Mutating a nanobody against a Burkholderiales Immunity protein 40 domain-containing protein

The starting design is a 119-residue nanobody (VHH), modelled with all three CDR loops against an Immunity protein 40 domain-containing protein from Burkholderiales. All structures and binding effects here are computed predictions; none has been measured.

Starting nanobody: EVQLVESGGGLVQAGGSLRLSCAASGFILIIPSQYWYRQAPGKQRVVVASINILDDTDYSNSVKGRFTISRDNAKNTVYLQMNSLKPEDTAVYYCARELSSRSVELAHWGQGTQVTVSS

Target, possibly a single domain of the protein: MSISKVLELYARSGRSLIDNGLNEAALPIAVAETALELFAQQRWRVLGGDVYHLTEDGRFESTYEDWFYEGDDVDASITVARDFIRSLNGRTGYVVFVVAEK

This is the structural model for those sequences.
Amino acid sequence: MSISKVLELYARSGRSLIDNGLNEAALPIAVAETALELFAQQRWRVLGGDVYHLTEDGRFESTYEDWFYEGDDVDASITVARDFIRSLNGRTGYVVFVVAEK
Amino acid sequence: EVQLVESGGGLVQAGGSLRLSCAASGFILIIPSQYWYRQAPGKQRVVVASINILDDTDYSNSVKGRFTISRDNAKNTVYLQMNSLKPEDTAVYYCARELSSRSVELAHWGQGTQVTVSS
């Protein structure tokens, strides 16, 4: 497996938060589970994430919804993240993931 | 064990160029963004450049147009190309990765790499 599939997903669907003063990229909630599948294939731990919504004028605002995982198990981290993402089901919005190799 | 290693510093005359590298091993944050900082003698450490996973870049005003951050995904390495160097650029340069918001903040600061620009 290679990082290229992750990079392609971010190139296709990612949004920059640089106008919010944060040089990070967010993914739509709608593709967040696809991202988790790719992270799992890479054996990356998902340490957490933060939720944003896009206002009518095109700016990102934090919703202050977040989650975190403090363990060292890749599969558990994916399960925690998936459960959180599914709790957002039916919402428009964006997620900034925090992801670590190993 | 996480290890960030900066390299490529040295002594250069004003107007010259250097290319810094940041290599990482061990536990490596993939997301979030990657940063270059510098610390001049007697001053606080400041951000000079950053790059996110979309390759969006951001620069401090003092280095815009002269410095370019880039990365090589195959090598998991981040670079800082520094052109038109000035004596004011003299500092120890550090690479780091920082988490934002309520995520765990993991800022690893290695030894840094000294850049000295003579007039």
């Amino acid at each position: 497996m290679s990082i290229s599939k992750v990079l392609e997903l971010y190139a296709r669907s990612g949004r920059s938060l640089i106008d919010n003063g944060l040089n990070e990229a967010a993914l739509p909630i709608a593709v967040a589970e696809t991202a988790l599948e790719l992270f799992a294939q890479q054996r990356w731990r998902v340490l957490g994430g933060d939720v944003y919504h896009l206002t009518e004028d095109g700016r990102f605002e934090s919703t202050y919804e977040d989650w975190f995982y403090e363990g060292d198990d890749v599969d558990a981290s994916i399960t925690v993240a998936r459960d959180f993402i599914r709790s957002l089901n039916g919402r428009t919005g964006y997620v900034v993931f925090v992801v670590a190799e190993k | 064990e996480v290890q960030l290693v900066e390299s490529g510093g040295g002594l250069v005359q004003a107007g010259g160029s250097l290319r810094l590298s940041c290599a990482a091993s061990g536990f490596i944050l993939i997301i979030p963004s990657q940063y270059w900082y510098r610390q001049a003698p007697g001053k606080q450490r400041v951000v000079v450049a950053s790059i996110n996973i979309l390759d969006d870049t951001d620069y401090s005003n003092s280095v815009k147009g002269r410095f370019t951050i880039s990365r090589d995904n195959a090598k998991n390495t981040v670079y800082l190309q520094m052109n038109s160097l000035k004596p004011e650029d003299t500092a120890v340069y550090y690479c780091a990765r920082e988490l934002s918001s309520r995520s765990v903040e993991l800022a690893h600061w290695g030894q840094g790499t000294q850049v000295t620009v003579s007039s």

Numbering runs sequentially along each chain, with no antibody scheme. In CDR1, Ile28 and Ile30 form main-chain hydrogen bonds with target Glu101 and Val99, while Ile31 sits among target Tyr10, Phe39 and Val99. In CDR2, Ile53 and Leu54 meet target Tyr10, and Ser50, Asn52 and Asp56 hydrogen-bond to target Asn23, as does CDR1 Ser33. CDR3 lays Leu99 against target Val98 and pairs Arg102 with target Asp66.

Each mutant is built from and compared with the template, meaning the best design so far. Mutations are always in the nanobody, and target residues are labelled as such.

1. Ile31Leu/Leu54Val/Ser101Ala is a poorer predicted binder than the starting design, which remains the template. Before mutation, Ile31 occupies its hydrophobic patch, Leu54 spans target Tyr10, the Gly14 to Ser16 loop and Ala25, and Ser101 only grazes target Asp50. Altered branching at 31 or shorter reach at 54 could spoil the fit, but the mutant cannot be placed reliably, so the cause stays open.

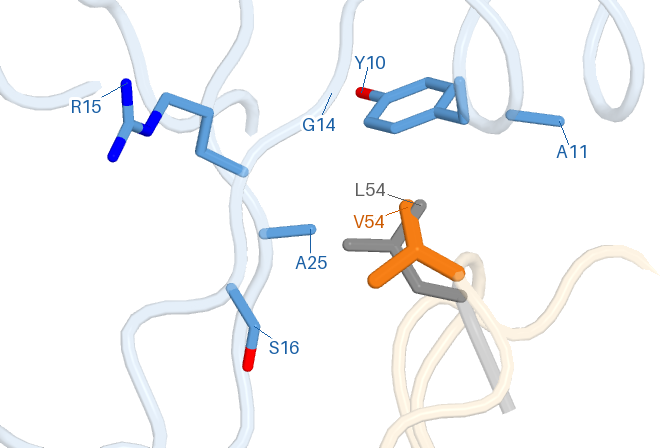
Leu54Val near target Tyr10, Arg15 and Ala25, with the old side chain gray, the new one orange and target residues blue. Dashes in these pictures mark polar contacts in a single prediction; the discussion ignores those that don't recur across predictions.

2. Phe27Ile/Ile28Leu/Ser103Tyr leaves predicted binding about the same, and the template stays. Position 27 moves its contact from target Ala100 to Glu101, position 28 loses its main-chain bond to that glutamate, and Tyr103 merely brushes target Asp50 and Asp66. Ser33 also gives up a hydrogen bond to target Glu24. These bonds appear dispensable, or their loss is offset.

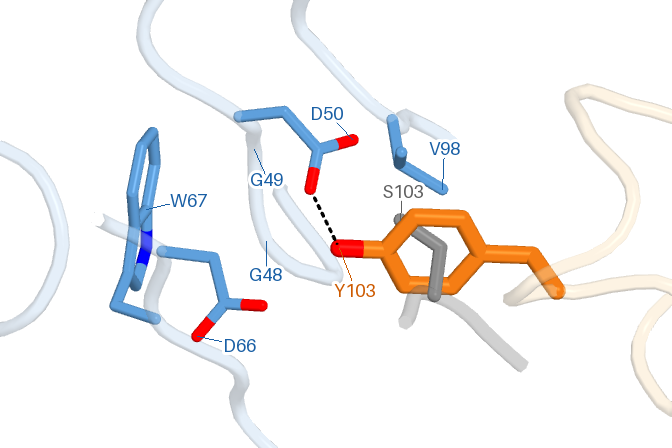
Ser103Tyr with target Asp50, Asp66 and Val98.

3. With Ser33Tyr/Ile53Met/Ser100Arg, predicted binding is much weaker. In the template, little Ser33 hydrogen-bonds to target Asn23 and Glu24, Ile53 leans on the helix bearing target Leu7 and Tyr10, and Ser100 makes only slight contact. A tyrosine ring may be too large for the polar site at 33, though there is no trustworthy model of the bound mutant to check this against.

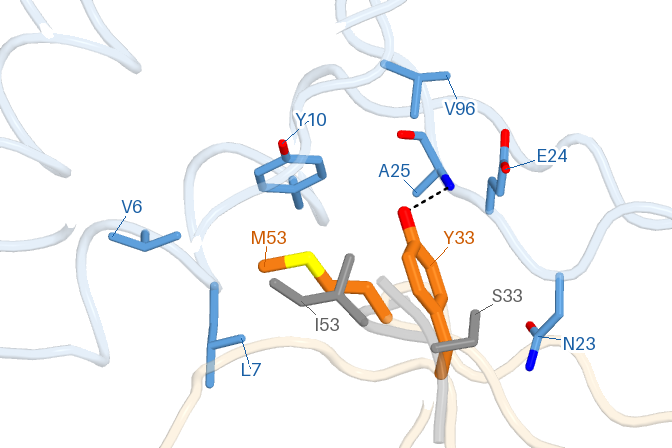
Ile53Met and Ser33Tyr with target Leu7, Tyr10, Asn23 and Glu24.

4. Leu54Phe/Arg102Phe is a far poorer predicted binder, with no dependable bound arrangement. Phenylalanine cannot reproduce the salt bridge from Arg102 to target Asp66, and at 54 it brings a rigid ring to where leucine fits between target Tyr10 and the adjoining loop. Lost charge pairing and crowding are both plausible causes.

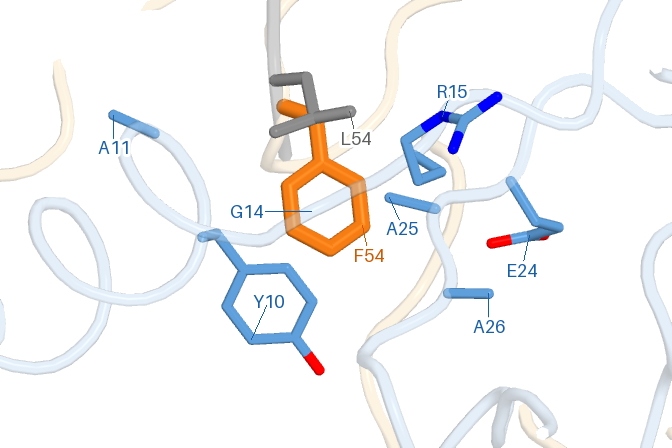
Leu54Phe laid onto the template's pose, near target Tyr10, Arg15 and Ala25.

5. Predicted binding is also much weaker for Leu29Val/Asn52Gln. Leu29 normally touches target Ala100, while Asn52 hydrogen-bonds to target Asn23 and rests against target Glu24. Both swaps look conservative, but hydrogen bonds depend on geometry, and one extra methylene could carry the amide past its partner. The mutant's placement is too uncertain to blame either change.

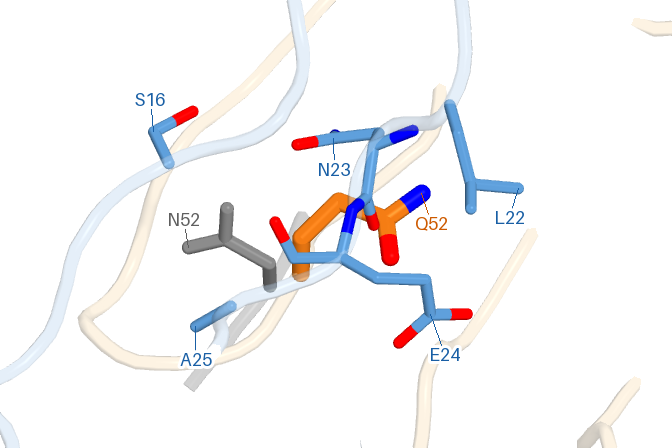
Asn52Gln overlaid on the template's pose, beside target Ser16, Asn23 and Glu24.

6. Asp56Gly/Ser101Ala is a better predicted binder and becomes the template. Gly56 loses the side-chain bond to target Ser16 but keeps the backbone bond to target Asn23. Ala101 now nestles against target Glu24 and Val96 and bonds through its backbone to target Asp50. Elsewhere, nanobody Tyr35 gains a hydrogen bond to target Glu24, and Leu54 leaves target Ser16 and Ala25. Closer seating of CDR3 may help, as may shedding a negative charge near an acidic surface.

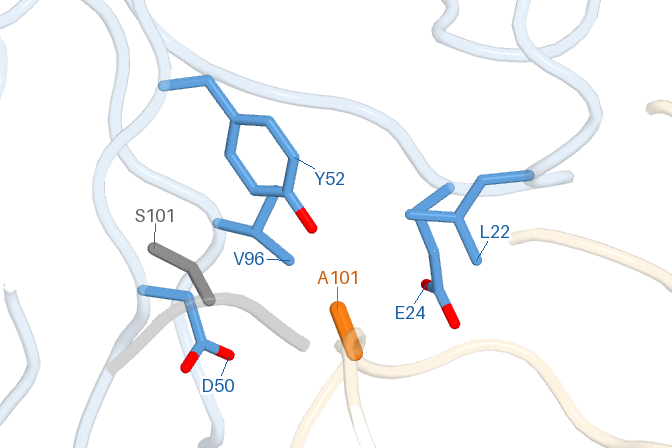
Ser101Ala with target Glu24, Asp50 and Val96, the old binder laid onto the new pose.

7. Leu29Thr/Ile30Tyr makes predicted binding weaker. Ile30 lies against target Trp44 and Glu101 and pairs its backbone with target Val99, whereas Tyr30 reaches target Ile3 instead. Thr29 loses leucine's faint contacts, Phe27 comes off target Leu47 and Ala100, and Ile28 loses its main-chain bond. The pair seems to pull CDR1 away from the target's last strand, and new contacts nearby do not compensate.

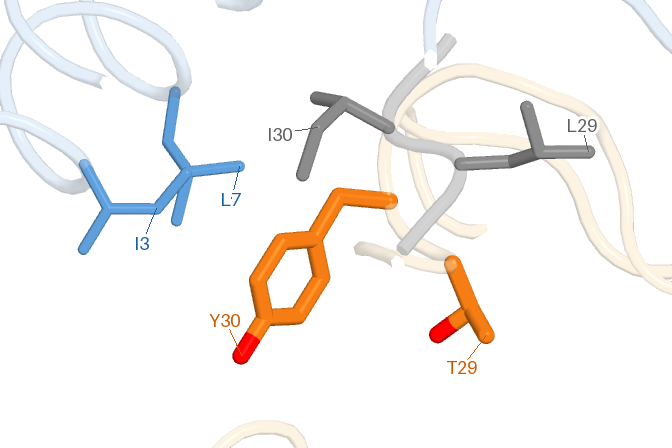
Ile30Tyr and Leu29Thr with target Ile3 and Leu7, the old binder superimposed on the new pose.

8. Gly26Glu/Pro32Val/Arg102Asn gives a much poorer predicted binder, for which no reliable complex emerges. In the template, Arg102 forms salt bridges with target Asp50 and Asp66, which a short, neutral asparagine cannot do. Pro32 contacts target Val98 and Gly26 skims target Lys102. Replacing glycine and proline also changes backbone preferences, so a reshaped CDR1 is another possible cause.

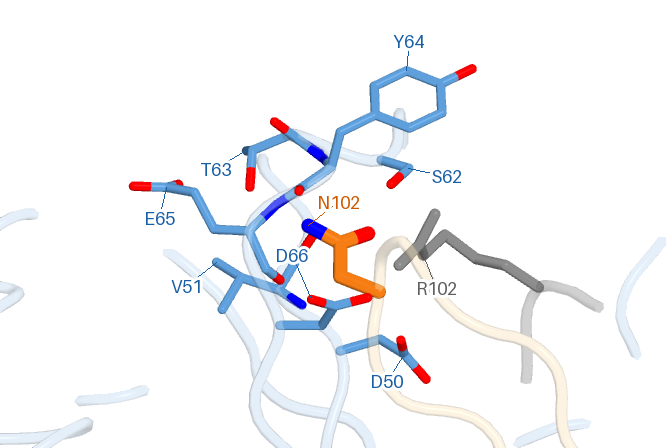
Arg102Asn placed on the template's pose, near target Asp50, Tyr64 and Asp66.

9. For Ile31Val/Leu54Ile, predicted binding is weaker. Valine, one carbon smaller, keeps target Val99 but no longer reaches target Tyr10, Phe39 or Phe97, and contacts from Phe27 and Ile28 fall away too. Ile54 holds target Tyr10 and trades target Ala11 for Arg15, Ser16 and Ala25. An underfilled aromatic pocket at 31 looks the likelier problem, although the mutations are not separated.

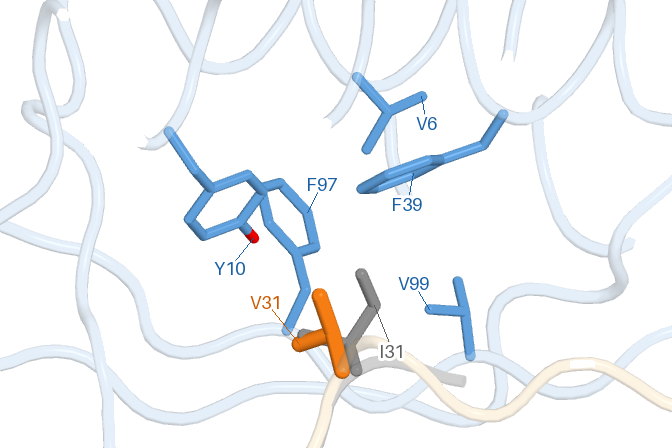
Ile31Val among target Tyr10, Phe39, Phe97 and Val99.

10. Ser103Arg/Glu105Thr makes predicted binding much stronger, and both mutations enter the template. Where serine had no lasting contact, Arg103 forms a salt bridge with target Asp66 and lies against target Phe68. Arginine suits such a site, offering both positive charge and a flat group to set against a ring. Position 105 stays off the target, though removing its charge may ease long-range repulsion. The whole pose also shifts: Ile30 gains target Ile3, Val6 and Leu7, while Phe27 and Ile28 lose earlier contacts.

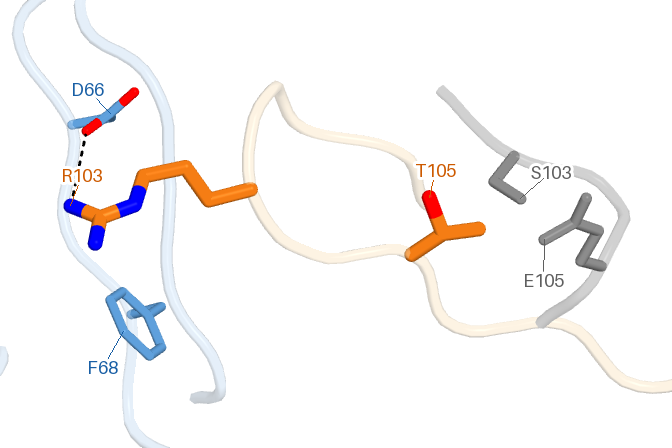
Ser103Arg and Glu105Thr with target Asp66 and Phe68, the old binder laid onto the new pose.

11. Phe27Tyr/Ser100Asp/Ala101Glu is a far poorer predicted binder. The backbone bond from Ser100 to target Glu24 and the contact of Ala101 with target Gly49 both vanish, and neither new acid finds a partner. Repulsion is a reasonable inference, since CDR3 faces target Glu24, Asp50 and Asp66. CDR1 moves as well, with Tyr27 exchanging target Glu101 for Ala100 and Ile30 leaving the helix for the strand.

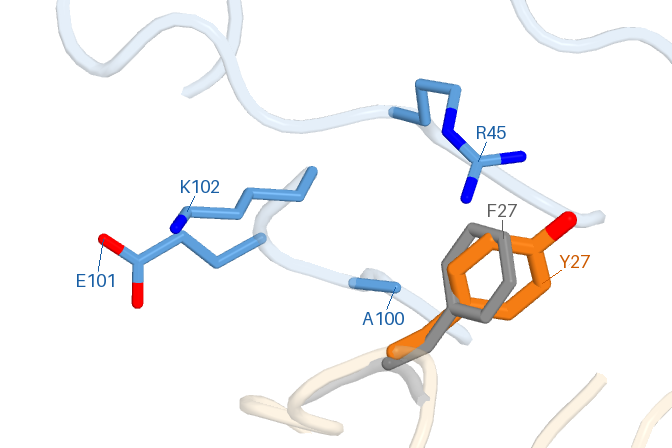
Phe27Tyr with target Ala100, Glu101 and Lys102, the old binder overlaid on the new pose.

12. Ile30Tyr/Thr57Ser/Ser100Tyr has weaker predicted binding. Tyr30 retains target Ile3 and Leu7 and the backbone bond to target Glu101, but loses target Val6 and Trp44. Position 57 remains marginal, and Tyr100 preserves the backbone bond to target Glu24. Together with mutant 7, this suggests that tyrosine fits position 30 less well than a branched aliphatic side chain.

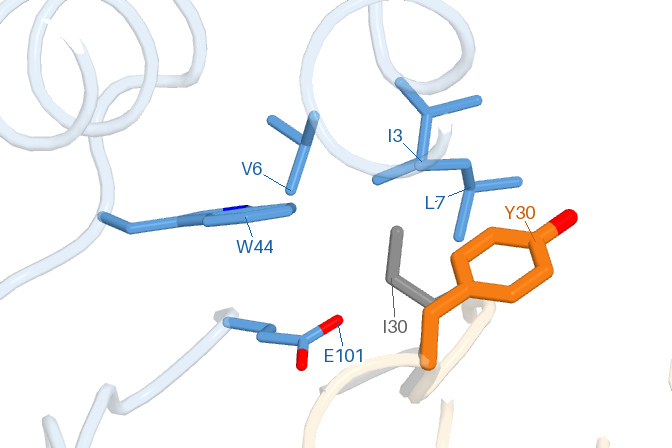
Ile30Tyr beside target Ile3, Val6, Leu7 and Trp44.

13. Leu54Ile/Gly56Ser/Leu99Gln is a better predicted binder, and all three mutations are carried forward. Ile54 touches the same target residues as leucine. Ser56 adds a hydrogen bond to target Ser16 without the charge of the original aspartate. Gln99 stays against target Val98 and now hydrogen-bonds to the backbone of target Val99. Adding polar bonds while keeping most of the packing may explain the gain, despite Ile31 losing target Val6 and Val104 losing target Gly48.

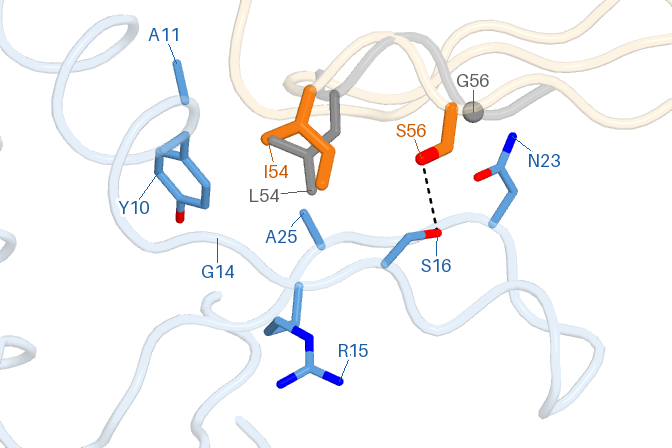
Leu54Ile and Gly56Ser with target Tyr10, Ser16, Asn23 and Ala25.

14. With Leu29Ser/Ser56Gly, predicted binding is weaker. Gly56 drops the bond to target Ser16, while Ser29 still touches target Glu101. Its neighbours loosen, however: Phe27 loses target Lys102, and Ile30 loses target Trp44 and its backbone bond to target Glu101. Leu29 may help hold CDR1 in shape, though this pair alone cannot distinguish that from the missing serine bond.

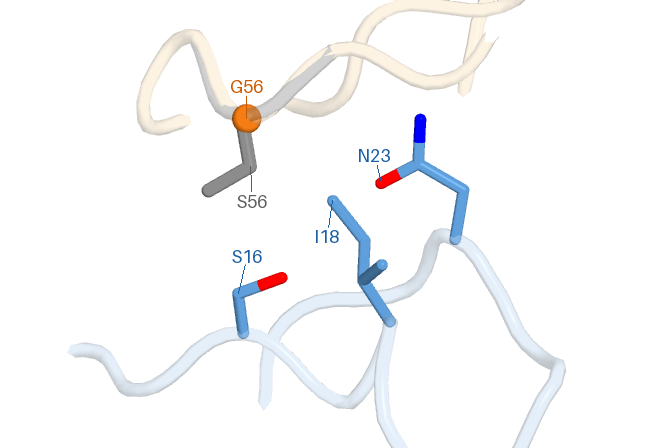
Ser56Gly near target Ser16, Ile18 and Asn23.

15. Glu98Ile/Leu106Ile makes no appreciable difference to predicted binding and is not kept. Position 98 goes from grazing target Glu24 to having no consistent contact. Ile106 adds target Leu47 and Val98 to the existing contact with target Ala100, while Ala101 slips off target Gly49. Touching more residues does not necessarily improve a design.

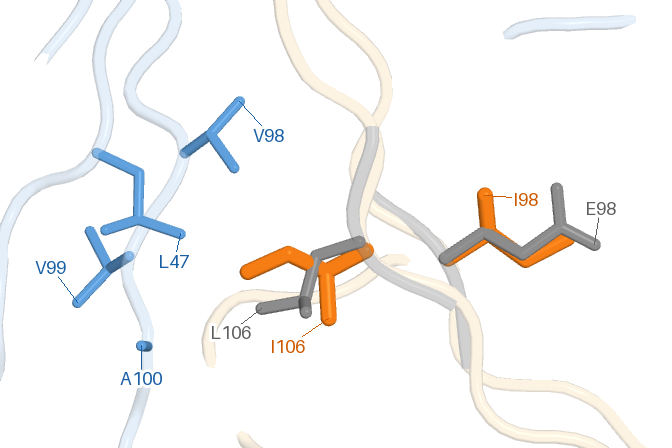
Leu106Ile and Glu98Ile with target Leu47, Val98 and Ala100.

16. Ile31Leu/Asp55Gly is a comparable predicted binder, so the template stands. Leu31 keeps target Tyr10, Phe39, Trp44 and Val99, plus the backbone bond to target Glu101, and position 55 has no regular partner in either form. Ile54 loses target Ser16 and Arg102 its bond to target Tyr64, at no evident net cost. In this template, the pocket seems to accept either isomer at 31.

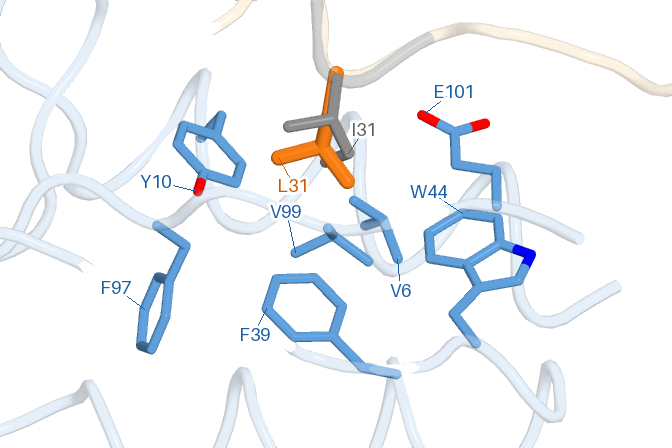
Ile31Leu among target Tyr10, Phe39, Trp44 and Val99.

17. Ile28His/Gln99Trp makes predicted binding much weaker. His28 still meets target Ile3, and Trp99 contacts target Val98 and Val99 but lacks glutamine's hydrogen bond to the target backbone. Phe27 and Ala101 lose target Lys102 and Gly49, respectively. A bulky indole at 99 or a more polar residue at 28 could be costly, but these modest contact changes do not fully explain so large a drop.

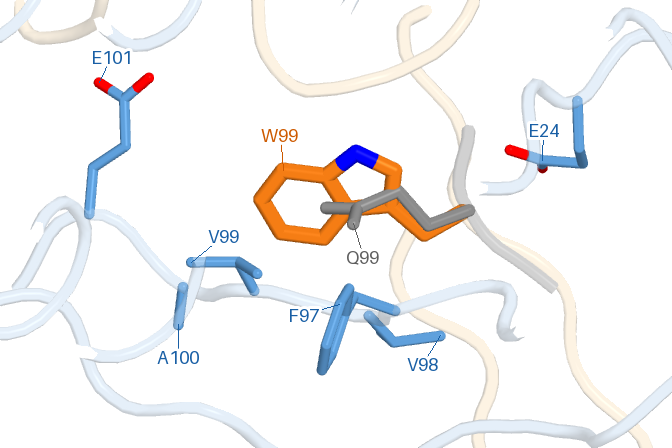
Gln99Trp beside target Glu24, Val98 and Val99.

18. Ile30Val/Ile31Leu/Ser56Gly leaves predicted binding essentially unchanged, and the template is retained. Val30 keeps target Ile3 but loses target Val6, Leu7 and Trp44, Leu31 reproduces isoleucine's contacts, and both keep their backbone bonds to target Glu101. Gly56 again forfeits the bond to target Ser16. Unless the other changes compensate, that bond is optional, which points toward Leu29Ser as the liability in mutant 14.

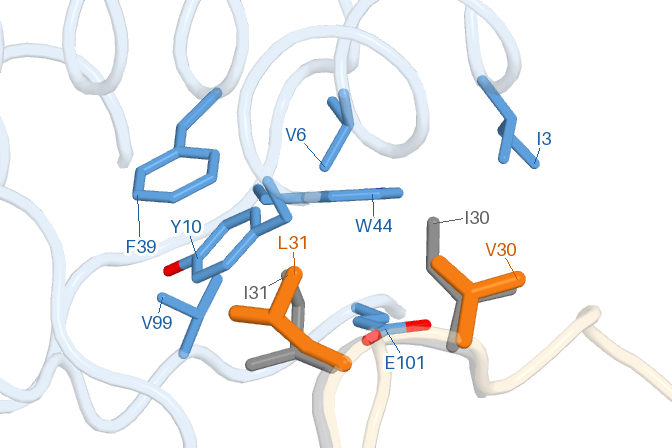
Ile31Leu and Ile30Val with target Ile3, Tyr10, Trp44 and Glu101.

The best design overall is mutant 13, a far better predicted binder than the start, with a confidently modelled interface. Relative to the starting sequence it carries Leu54Ile/Asp56Ser/Leu99Gln/Ser101Ala/Ser103Arg/Glu105Thr.

Final nanobody: EVQLVESGGGLVQAGGSLRLSCAASGFILIIPSQYWYRQAPGKQRVVVASINIIDSTDYSNSVKGRFTISRDNAKNTVYLQMNSLKPEDTAVYYCAREQSARRVTLAHWGQGTQVTVSS

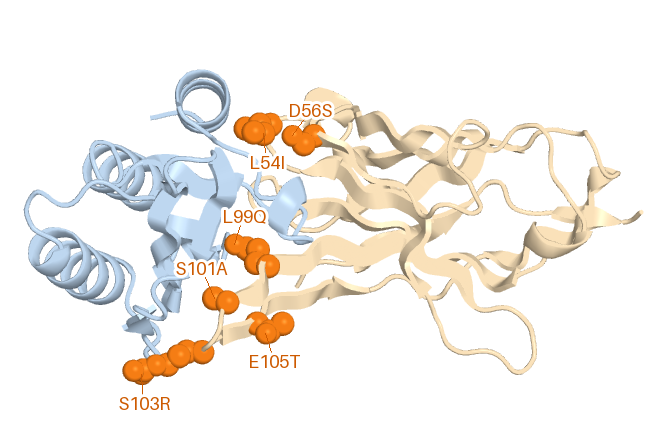
The whole final complex, with the target pale blue, the binder pale orange and side chains that differ from the start as orange spheres.

For this target, the predictions favor aliphatic side chains on the hydrophobic patch. That means isoleucine or leucine at nanobody position 31 against target Tyr10, Phe39, Trp44 and Val99, isoleucine or valine at 30, and Leu29 left in place. Ile53 and a leucine or isoleucine at 54 cover the target's helix and adjoining loop. Around target Asn23, the favored residues are compact and polar, namely Ser33, Ser50 and Asn52, with serine or glycine at 56.

In CDR3, the predictions favor arginines at 102 and 103 facing target Asp50, Asp66 and Phe68, small neutral residues at 100 and 101, and a glutamine at 99 that can bond to the target backbone. They argue against acids at 100 and 101, replacing Arg102, shrinking 31, lengthening 52, and aromatic rings at 30, 33, 54 or 99. Because every mutant combines mutations, each of these single-position preferences remains an inference.